# Nanobody substitutions against a bacterial nucleotidyl transferase domain protein

The target was a bacterial polymerase nucleotidyl transferase domain-containing protein.

Target sequence: MPTPRPTDPILARFRTALAETYGDRLARAVLYGSRARGEAQPDSDYDIAVFLRDMPDRFVEMNRLADLGTAILYETGGVIHALPYPATTYDDVRMPLMHEIRAEGLDL

Starting nanobody, numbered sequentially along the chain: EVQLVESGGGLVQPGRSLTLSCAASGFTVSSYDMGWYRQAPGKQRELVAAILKGNTLYADSVKGRFTISRDNAKNSIYLQMNSLRPEDTALYYCAAFDNIDGEDYWGQGTQVTVSS

Backbone model:
Amino acid sequence: MPTPRPTDPILARFRTALAETYGDRLARAVLYGSRARGEAQPDSDYDIAVFLRDMPDRFVEMNRLADLGTAILYETGGVIHALPYPATTYDDVRMPLMHEIRAEGLDL
Amino acid sequence: EVQLVESGGGLVQPGRSLTLSCAASGFTVSSYDMGWYRQAPGKQRELVAAILKGNTLYADSVKGRFTISRDNAKNSIYLQMNSLRPEDTALYYCAAFDNIDGEDYWGQGTQVTVSS
Repeated sequence: MPTPRPTDPILARFRTALAETYGDRLARAVLYGSRARGEAQPDSDYDIAVFLRDMPDRFVEMNRLADLGTAILYETGGVIHALPYPATTYDDVRMPLMHEIRAEGLDL
Repeated sequence: EVQLVESGGGLVQPGRSLTLSCAASGFTVSSYDMGWYRQAPGKQRELVAAILKGNTLYADSVKGRFTISRDNAKNSIYLQMNSLRPEDTALYYCAAFDNIDGEDYWGQGTQVTVSS
């Protein structure tokens, strides 16, 4: 079972921002990297993969995620590094990142 | 233009070692997630080992026997393959993944055959 992260206020705020921004388009958001592995330093980035059910222009969504991350940086000092993917990419067997995410990732 | 060129494959006896090399051009190897994949005849291509930001991944069947590494000065990645087994026989591919652009790049492959 994945371990929830309800007590990290930075993740909680980003989860809320994603839900408000994307609604039903948001299939999954996954924390990965050093924070998901329990290896993070206090100033480590929050690496997040955002899976969207409909994404006709990925760069529009990259910019939107960057704007959300900037707001969180300003409000909290936390650094969100988030990239969007089509929802079907979560199950991609070729991408090494998706192997990491499926094996070690924590759903927001 | 992104290019990946594998080398180092060959015919080896079980229990022996082999080192695969993948020379990259058109990008810096530290900028992309990179991996070694293999495909045996009639089987699907599978991830063998990968090197990512701050992490390495290995298929269960190769853990403890294979080691992926990166040499930024030579713009290359390597796969050290120890204790080779007949089931390691496959065409081995190097691949690079630009997670920002969503592009993936593949080499032509190098054959590894482990047989008595």

Every structure and binding outcome below was computed, and none was measured.

## 1. L52V and D104N

The first variant combined L52V in CDR2 with D104N in CDR3, and predicted binding worsened greatly. The binder's Leu52 had rested against target Pro96, Leu97 and Glu100, but the shorter valine no longer reached Glu100. Neutral Asn104 lost the salt bridge that Asp104 had made with target Arg94, and the backbone hydrogen bond from binder Gly54 to target Arg37 also disappeared. Either substitution could have been responsible. The starting design remained the template, meaning the best design so far, from which the next variant was made.

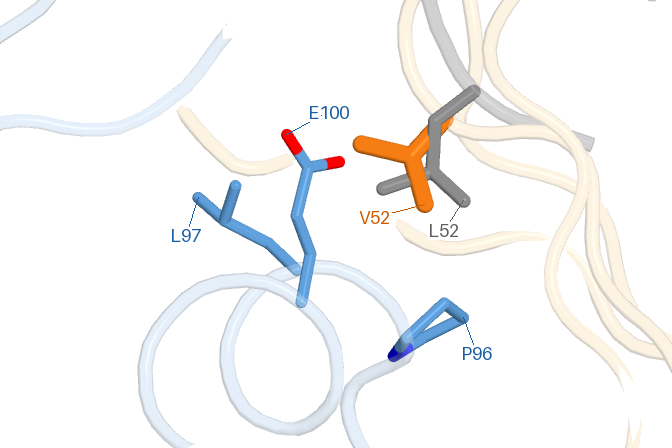
L52V is shown with the old side chain in gray, the new one in orange, and target Pro96, Leu97 and Glu100 in blue. Here and below, any dashes link polar atoms that lie close in one sampled model; a bond that most other predictions lack is treated as absent in the text.

## 2. I100V and G102A

For predicted binding, the CDR3 pair I100V and G102A was beneficial. The binder's Ile100 had made a backbone hydrogen bond to target Arg58 and leaned on Met62, whereas valine only grazed those residues and Leu83. Ala102, like the glycine before it, hardly reached target Arg58. These contacts did not explain the gain, and neither substitution could be credited alone. Both were carried into the new template.

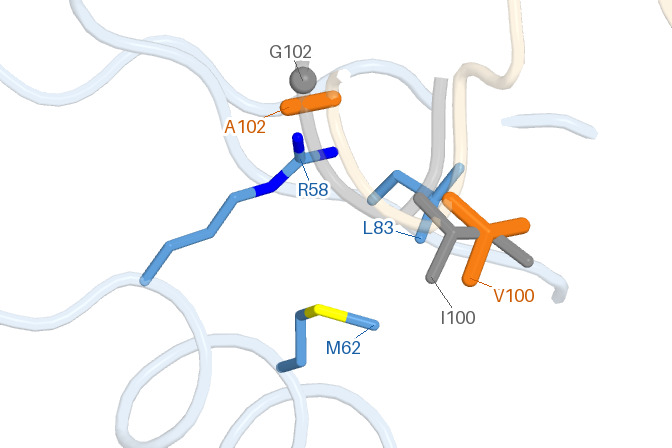
I100V and G102A are shown with target Arg58, Met62 and Leu83.

## 3. L57T

L57T, in CDR2, was expected to leave the nanobody binding far less tightly. Leucine had lain across target Pro96, His99 and Glu100, while threonine kept only a marginal contact with His99. The binder's framework Leu47 also lost its hold on His99, although its Asn99 gained a contact with target Met95. A short, polar side chain probably could not cover this stretch of helix as leucine had. The template kept Leu57.

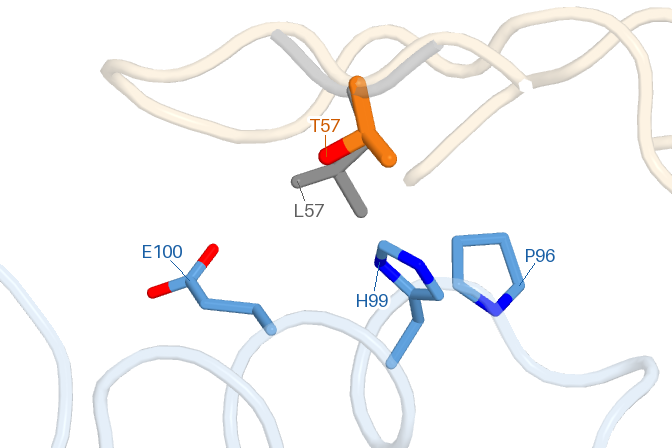
L57T is shown with target Pro96, His99 and Glu100.

## 4. G54E and A102E

With G54E in CDR2 and A102E in CDR3, modelled binding worsened. The binder's Glu54 preserved the backbone hydrogen bond to target Arg37, and Glu102 turned a faint contact with target Arg58 into packing and a salt bridge. The contacts therefore offered no reason for the decline. Charged groups pay a price for shedding water, which a salt bridge may not repay, but the effects of the two glutamates could not be separated. Neither was kept.

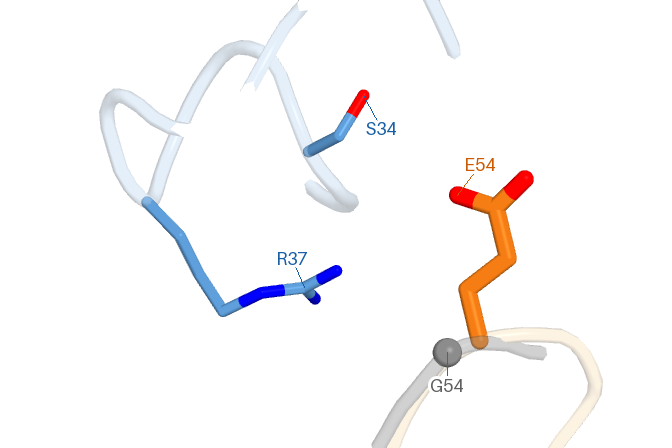
G54E is shown with target Ser34 and Arg37.

## 5. L52Y

For computed binding, L52Y in CDR2 was strongly detrimental. Leucine had fitted against target Pro96, Leu97 and Glu100, but with tyrosine the nanobody could not be placed reliably on the target, so there were no new contacts to interpret. The larger, rigid ring plausibly did not fit the space that leucine had filled. The template was unchanged.

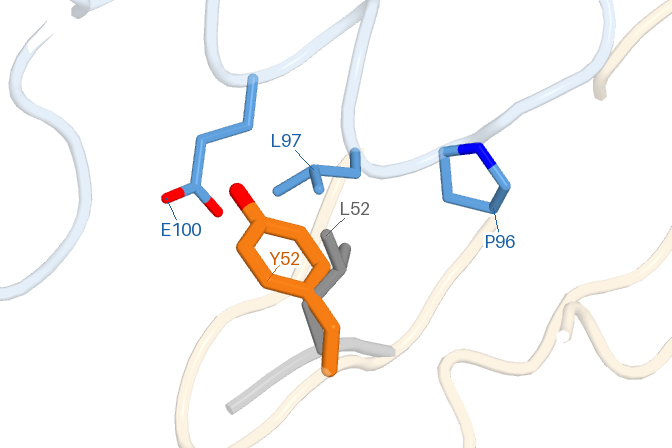
L52Y is overlaid on the template's pose, with target Pro96, Leu97 and Glu100.

## 6. L52Y and F97Y

Pairing L52Y with F97Y in CDR3 was predicted to leave binding much weaker. In the template, the binder's Phe97 had covered target Arg94, Met95 and Pro96, next to the patch held by Leu52. The variant again yielded no trustworthy arrangement of the complex. Because L52Y had done this by itself, the result revealed little about adding a hydroxyl at position 97. Both substitutions were dropped.

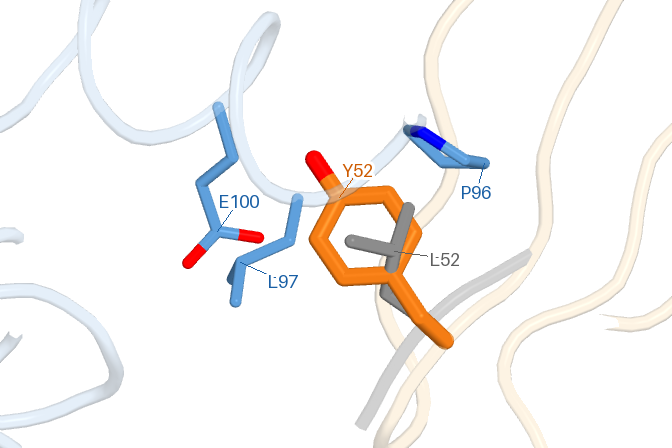
L52Y from this double variant is overlaid on the template's pose, with target Pro96, Leu97 and Glu100.

## 7. A50R

The substitution here was A50R in CDR2, and predicted binding fell sharply. The methyl group of the binder's Ala50 had sat against target Pro96, while the arginine variant had no dependable binding pose. A long, charged side chain was probably hard to accommodate beside the nonpolar proline ring. Alanine stayed in the template.

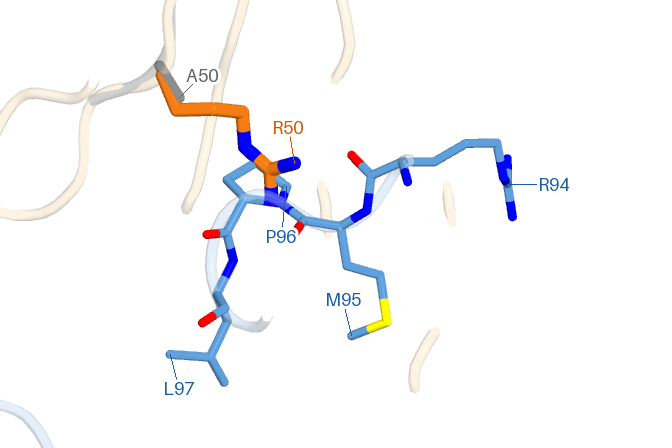
A50R is overlaid on the template's pose, with target Arg94, Met95, Pro96 and Leu97.

## 8. N99D

For modelled binding, N99D in CDR3 was highly detrimental. Aspartate retained the backbone hydrogen bond to target Arg58, but exchanged asparagine's contact with target Leu97 for packing and a hydrogen bond with Tyr85. The binder's Leu52 also lost contact with target Glu100. Since asparagine and aspartate are nearly the same size, the likely problem was a negative charge near hydrophobic Leu97. The template kept Asn99.

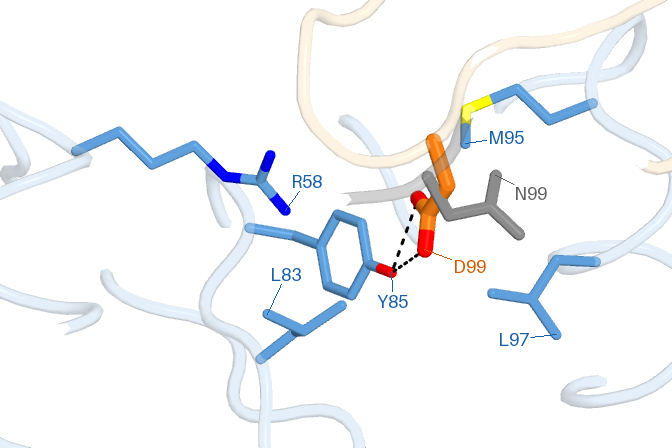
N99D is shown with target Arg58, Leu83, Tyr85, Met95 and Leu97.

## 9. G54W and F97E

G54W in CDR2 and F97E in CDR3 were expected to leave the nanobody bound far more weakly. The binder's Gly54 had hydrogen-bonded through its backbone to target Arg37, and Phe97 had lain over target Arg94, Met95 and Pro96. The variant's position on the target was uncertain. Added bulk at 54, the exchange of an aromatic face for a carboxylate at 97, or both could have disrupted the fit. Neither was retained.

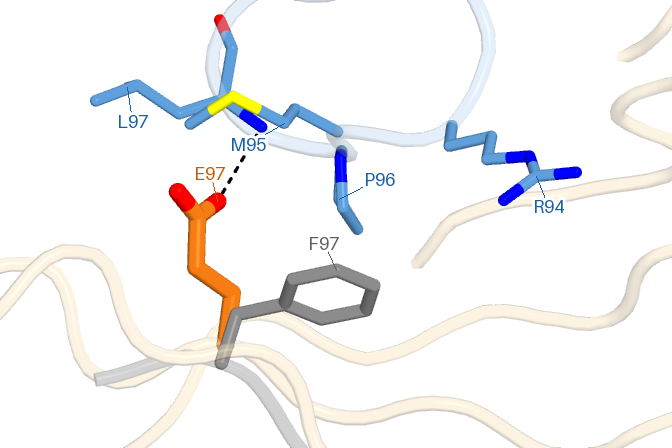
F97E is shown with target Arg94, Met95, Pro96 and Leu97.

## 10. G54Q and N55S

When the CDR2 neighbours were changed by G54Q and N55S, computed binding worsened. The binder's Gln54 only brushed target Ser34 and Arg37, without the earlier backbone hydrogen bond. Asn55 had rested on target Arg37 and hydrogen-bonded to Glu100 and Glu104, but the shorter serine kept only the bond to Glu100. This thinner polar network probably explained the decline, though each substitution's share was unknown. The template stood.

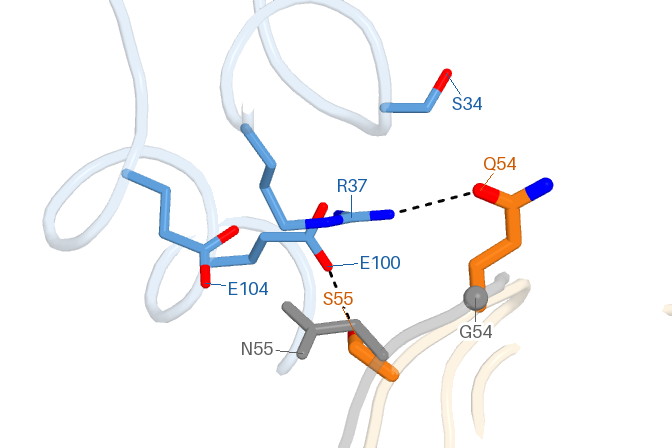
G54Q and N55S are shown with target Ser34, Arg37, Glu100 and Glu104.

## 11. N55G

For predicted binding, N55G alone was severely detrimental. Without a side chain, this CDR2 position made no lasting contact with target Arg37, Glu100 or Glu104. The result suggested that asparagine's amide, a neutral hydrogen-bond donor facing acidic residues, was an important anchor, although glycine may also have loosened the loop. Asn55 was retained.

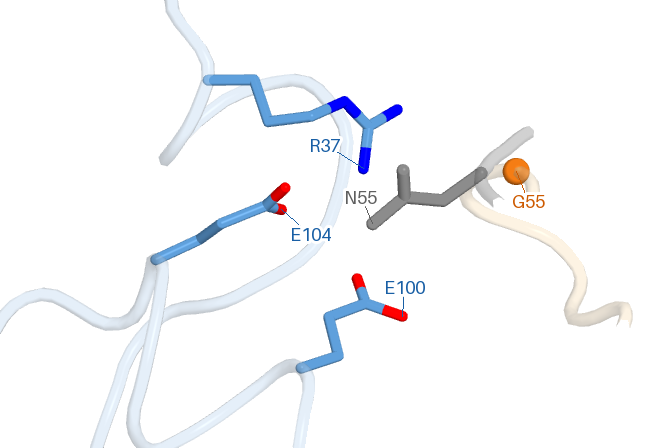
N55G is shown with target Arg37, Glu100 and Glu104.

## 12. L52K and V100D

L52K in CDR2 with V100D in CDR3 was computed to leave the nanobody binding much less tightly. The binder's Leu52 had nestled against target Pro96, Leu97 and Glu100, and Val100 had lightly touched Arg58, Met62 and Leu83. No credible pose emerged for the variant. Each new charge had a possible partner nearby, but each also faced nonpolar residues, which may have mattered more. Neither entered the template.

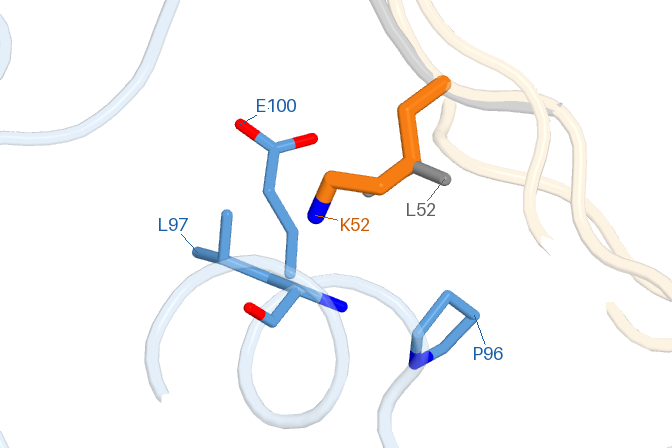
L52K is overlaid on the template's pose, with target Pro96, Leu97 and Glu100.

## 13. A102M

The substitution here was A102M in CDR3, and predicted binding improved. Alanine had scarcely reached target Arg58, whereas methionine settled against Arg58, Tyr85 and Met95. Its long, flexible, uncharged side chain apparently covered aromatic and aliphatic surface that alanine had left unused. Glutamate at this position, in variant 4, had engaged only Arg58. A102M was carried forward into the new template.

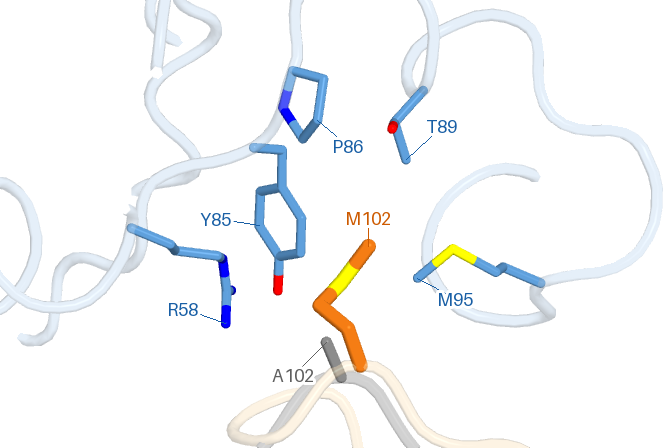
A102M is shown with target Arg58, Tyr85, Pro86, Thr89 and Met95.

## 14. G54I

For modelled binding, G54I in CDR2 was detrimental. The backbone hydrogen bond to target Arg37 gave way to a glancing contact, and the binder's adjacent Asn55 lost its hydrogen bond to target Glu104. Glycine permits backbone shapes that β-branched isoleucine disfavors, so a shift in the loop could have accounted for both losses. The template kept Gly54.

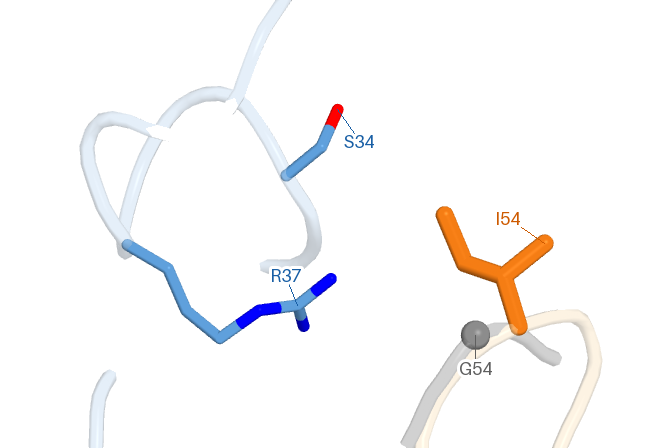
G54I is shown with target Ser34 and Arg37.

## 15. G54Y and N99M

G54Y in CDR2 and N99M in CDR3 were predicted to leave binding weaker. The binder's Tyr54 lost the backbone hydrogen bond to target Arg37 and only skimmed that residue. Met99 preserved asparagine's contacts with target Arg58 and Leu97 and added Tyr85 and Met95. Elsewhere, binder Asp33, Leu52 and Asn55 lost their packing against target Pro96, Glu100 and Arg37, respectively. Given the G54I result, Tyr54 was a plausible cause, but methionine's own effect remained unresolved. Neither was kept.

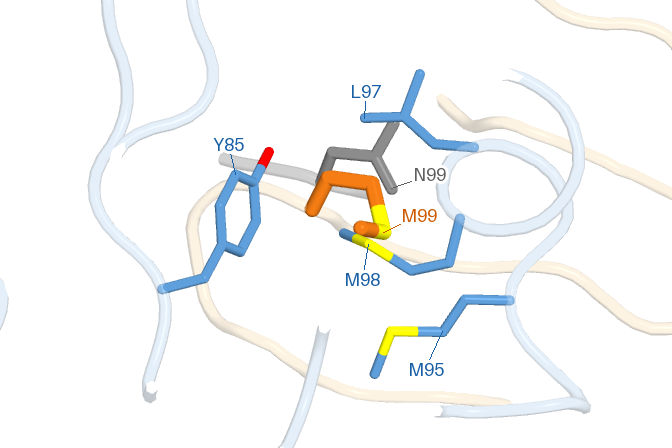
N99M is shown with target Tyr85, Met95, Leu97 and Met98.

## 16. F97W

With F97W in CDR3, computed binding held at about the same level. Tryptophan covered target Arg94, Met95 and Pro96, as phenylalanine had. The binder's Asn99 gained a contact with target Met95, while Asp33 in CDR1 lost one with Pro96. The site appeared to accept a larger aromatic ring without rewarding it, and Phe97 stayed in the template.

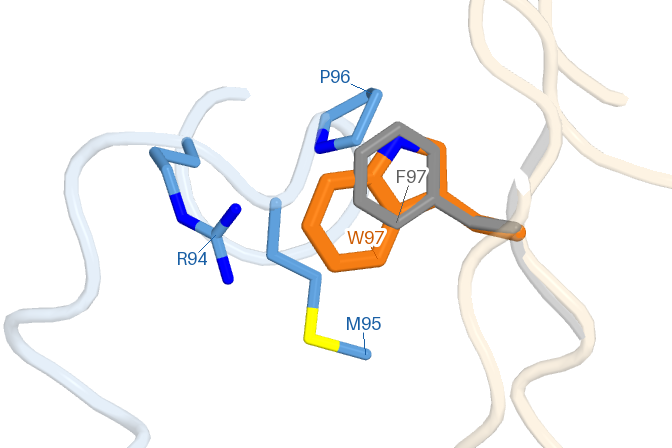
F97W is shown with target Arg94, Met95 and Pro96.

## 17. N55E and M102N

For predicted binding, N55E in CDR2 with M102N in CDR3 was strongly detrimental. The binder's Glu55 formed a salt bridge with target Arg37 and pressed against Glu100, but put negative charge beside Glu100 and Glu104, asparagine's former hydrogen-bond partners. Asn102 still met target Arg58 but lost Tyr85 and Met95. Binder Leu57 also came away from target His99 and Glu100, and Asp33 from Pro96. Repulsion and lost packing could both have contributed, and the template was unchanged.

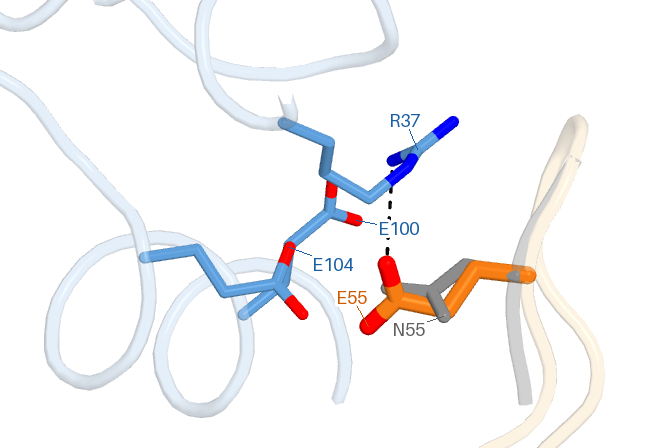
N55E is shown with target Arg37, Glu100 and Glu104.

## 18. A50W

A50W, in CDR2, was expected to leave the nanobody binding far less tightly. Tryptophan still touched target Pro96, as alanine had, but binder Asp33 lost that proline and binder Leu57 lost target His99. Together with A50R, this suggested that position 50 had little room, and that a bulky side chain pushed neighbouring contacts apart. Ala50 was retained.

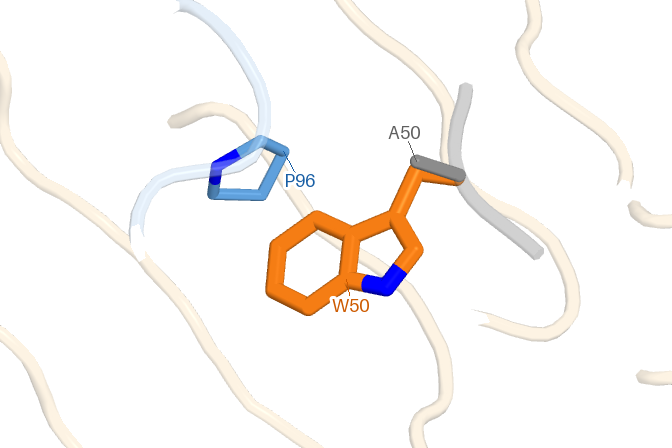
A50W is shown with target Pro96.

## The best design and what the predictions favored

Variant 13 was the best design overall. It differed from the start by I100V and G102M, the latter reached by way of alanine. It was predicted to bind far better than the starting nanobody, with a confidently modelled interface.

Final sequence: EVQLVESGGGLVQPGRSLTLSCAASGFTVSSYDMGWYRQAPGKQRELVAAILKGNTLYADSVKGRFTISRDNAKNSIYLQMNSLRPEDTALYYCAAFDNVDMEDYWGQGTQVTVSS

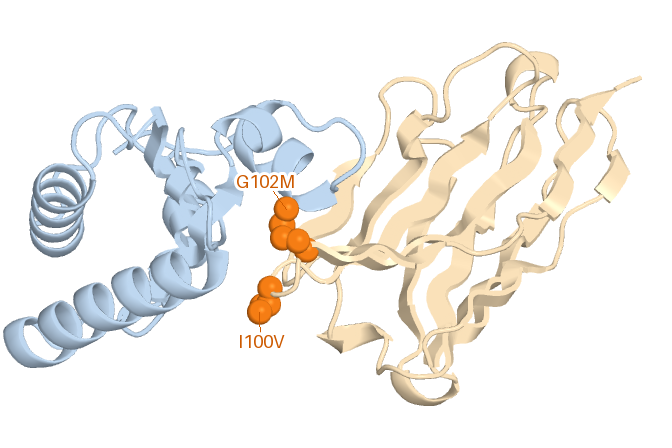
The whole final complex is shown with the target in pale blue, the binder in pale orange, and the side chains that differ from the start as orange spheres.

The predictions favored close, mostly nonpolar packing around target Pro96 and its neighbours. On the binder, this meant a small alanine at 50, leucines at 52 and 57, and phenylalanine or tryptophan at 97. Near target Arg37, Glu100 and Glu104, they favored binder Gly54 and the neutral hydrogen-bond donor Asn55. In CDR3, they favored uncharged Asn99 beside target Leu97 and a long, hydrophobic Met102 reaching target Arg58, Tyr85 and Met95. The backbones of binder Asn99 and Val100 both held Arg58 in the final model.

That model also retained binder Asp33 against target Pro96, framework Leu47 against His99, and both framework Tyr37 and the salt-bridging Asp104 on Arg94, although none of these was varied alone.

The predictions argued against bulk at binder position 50, tyrosine at 52, replacing Gly54, removing the Asn55 amide, shortening Leu57 to threonine, and a negative charge at 99. A new salt bridge or hydrogen bond did not by itself signal better predicted binding. The clearest gain came from covering more nonpolar target surface while preserving the existing contacts.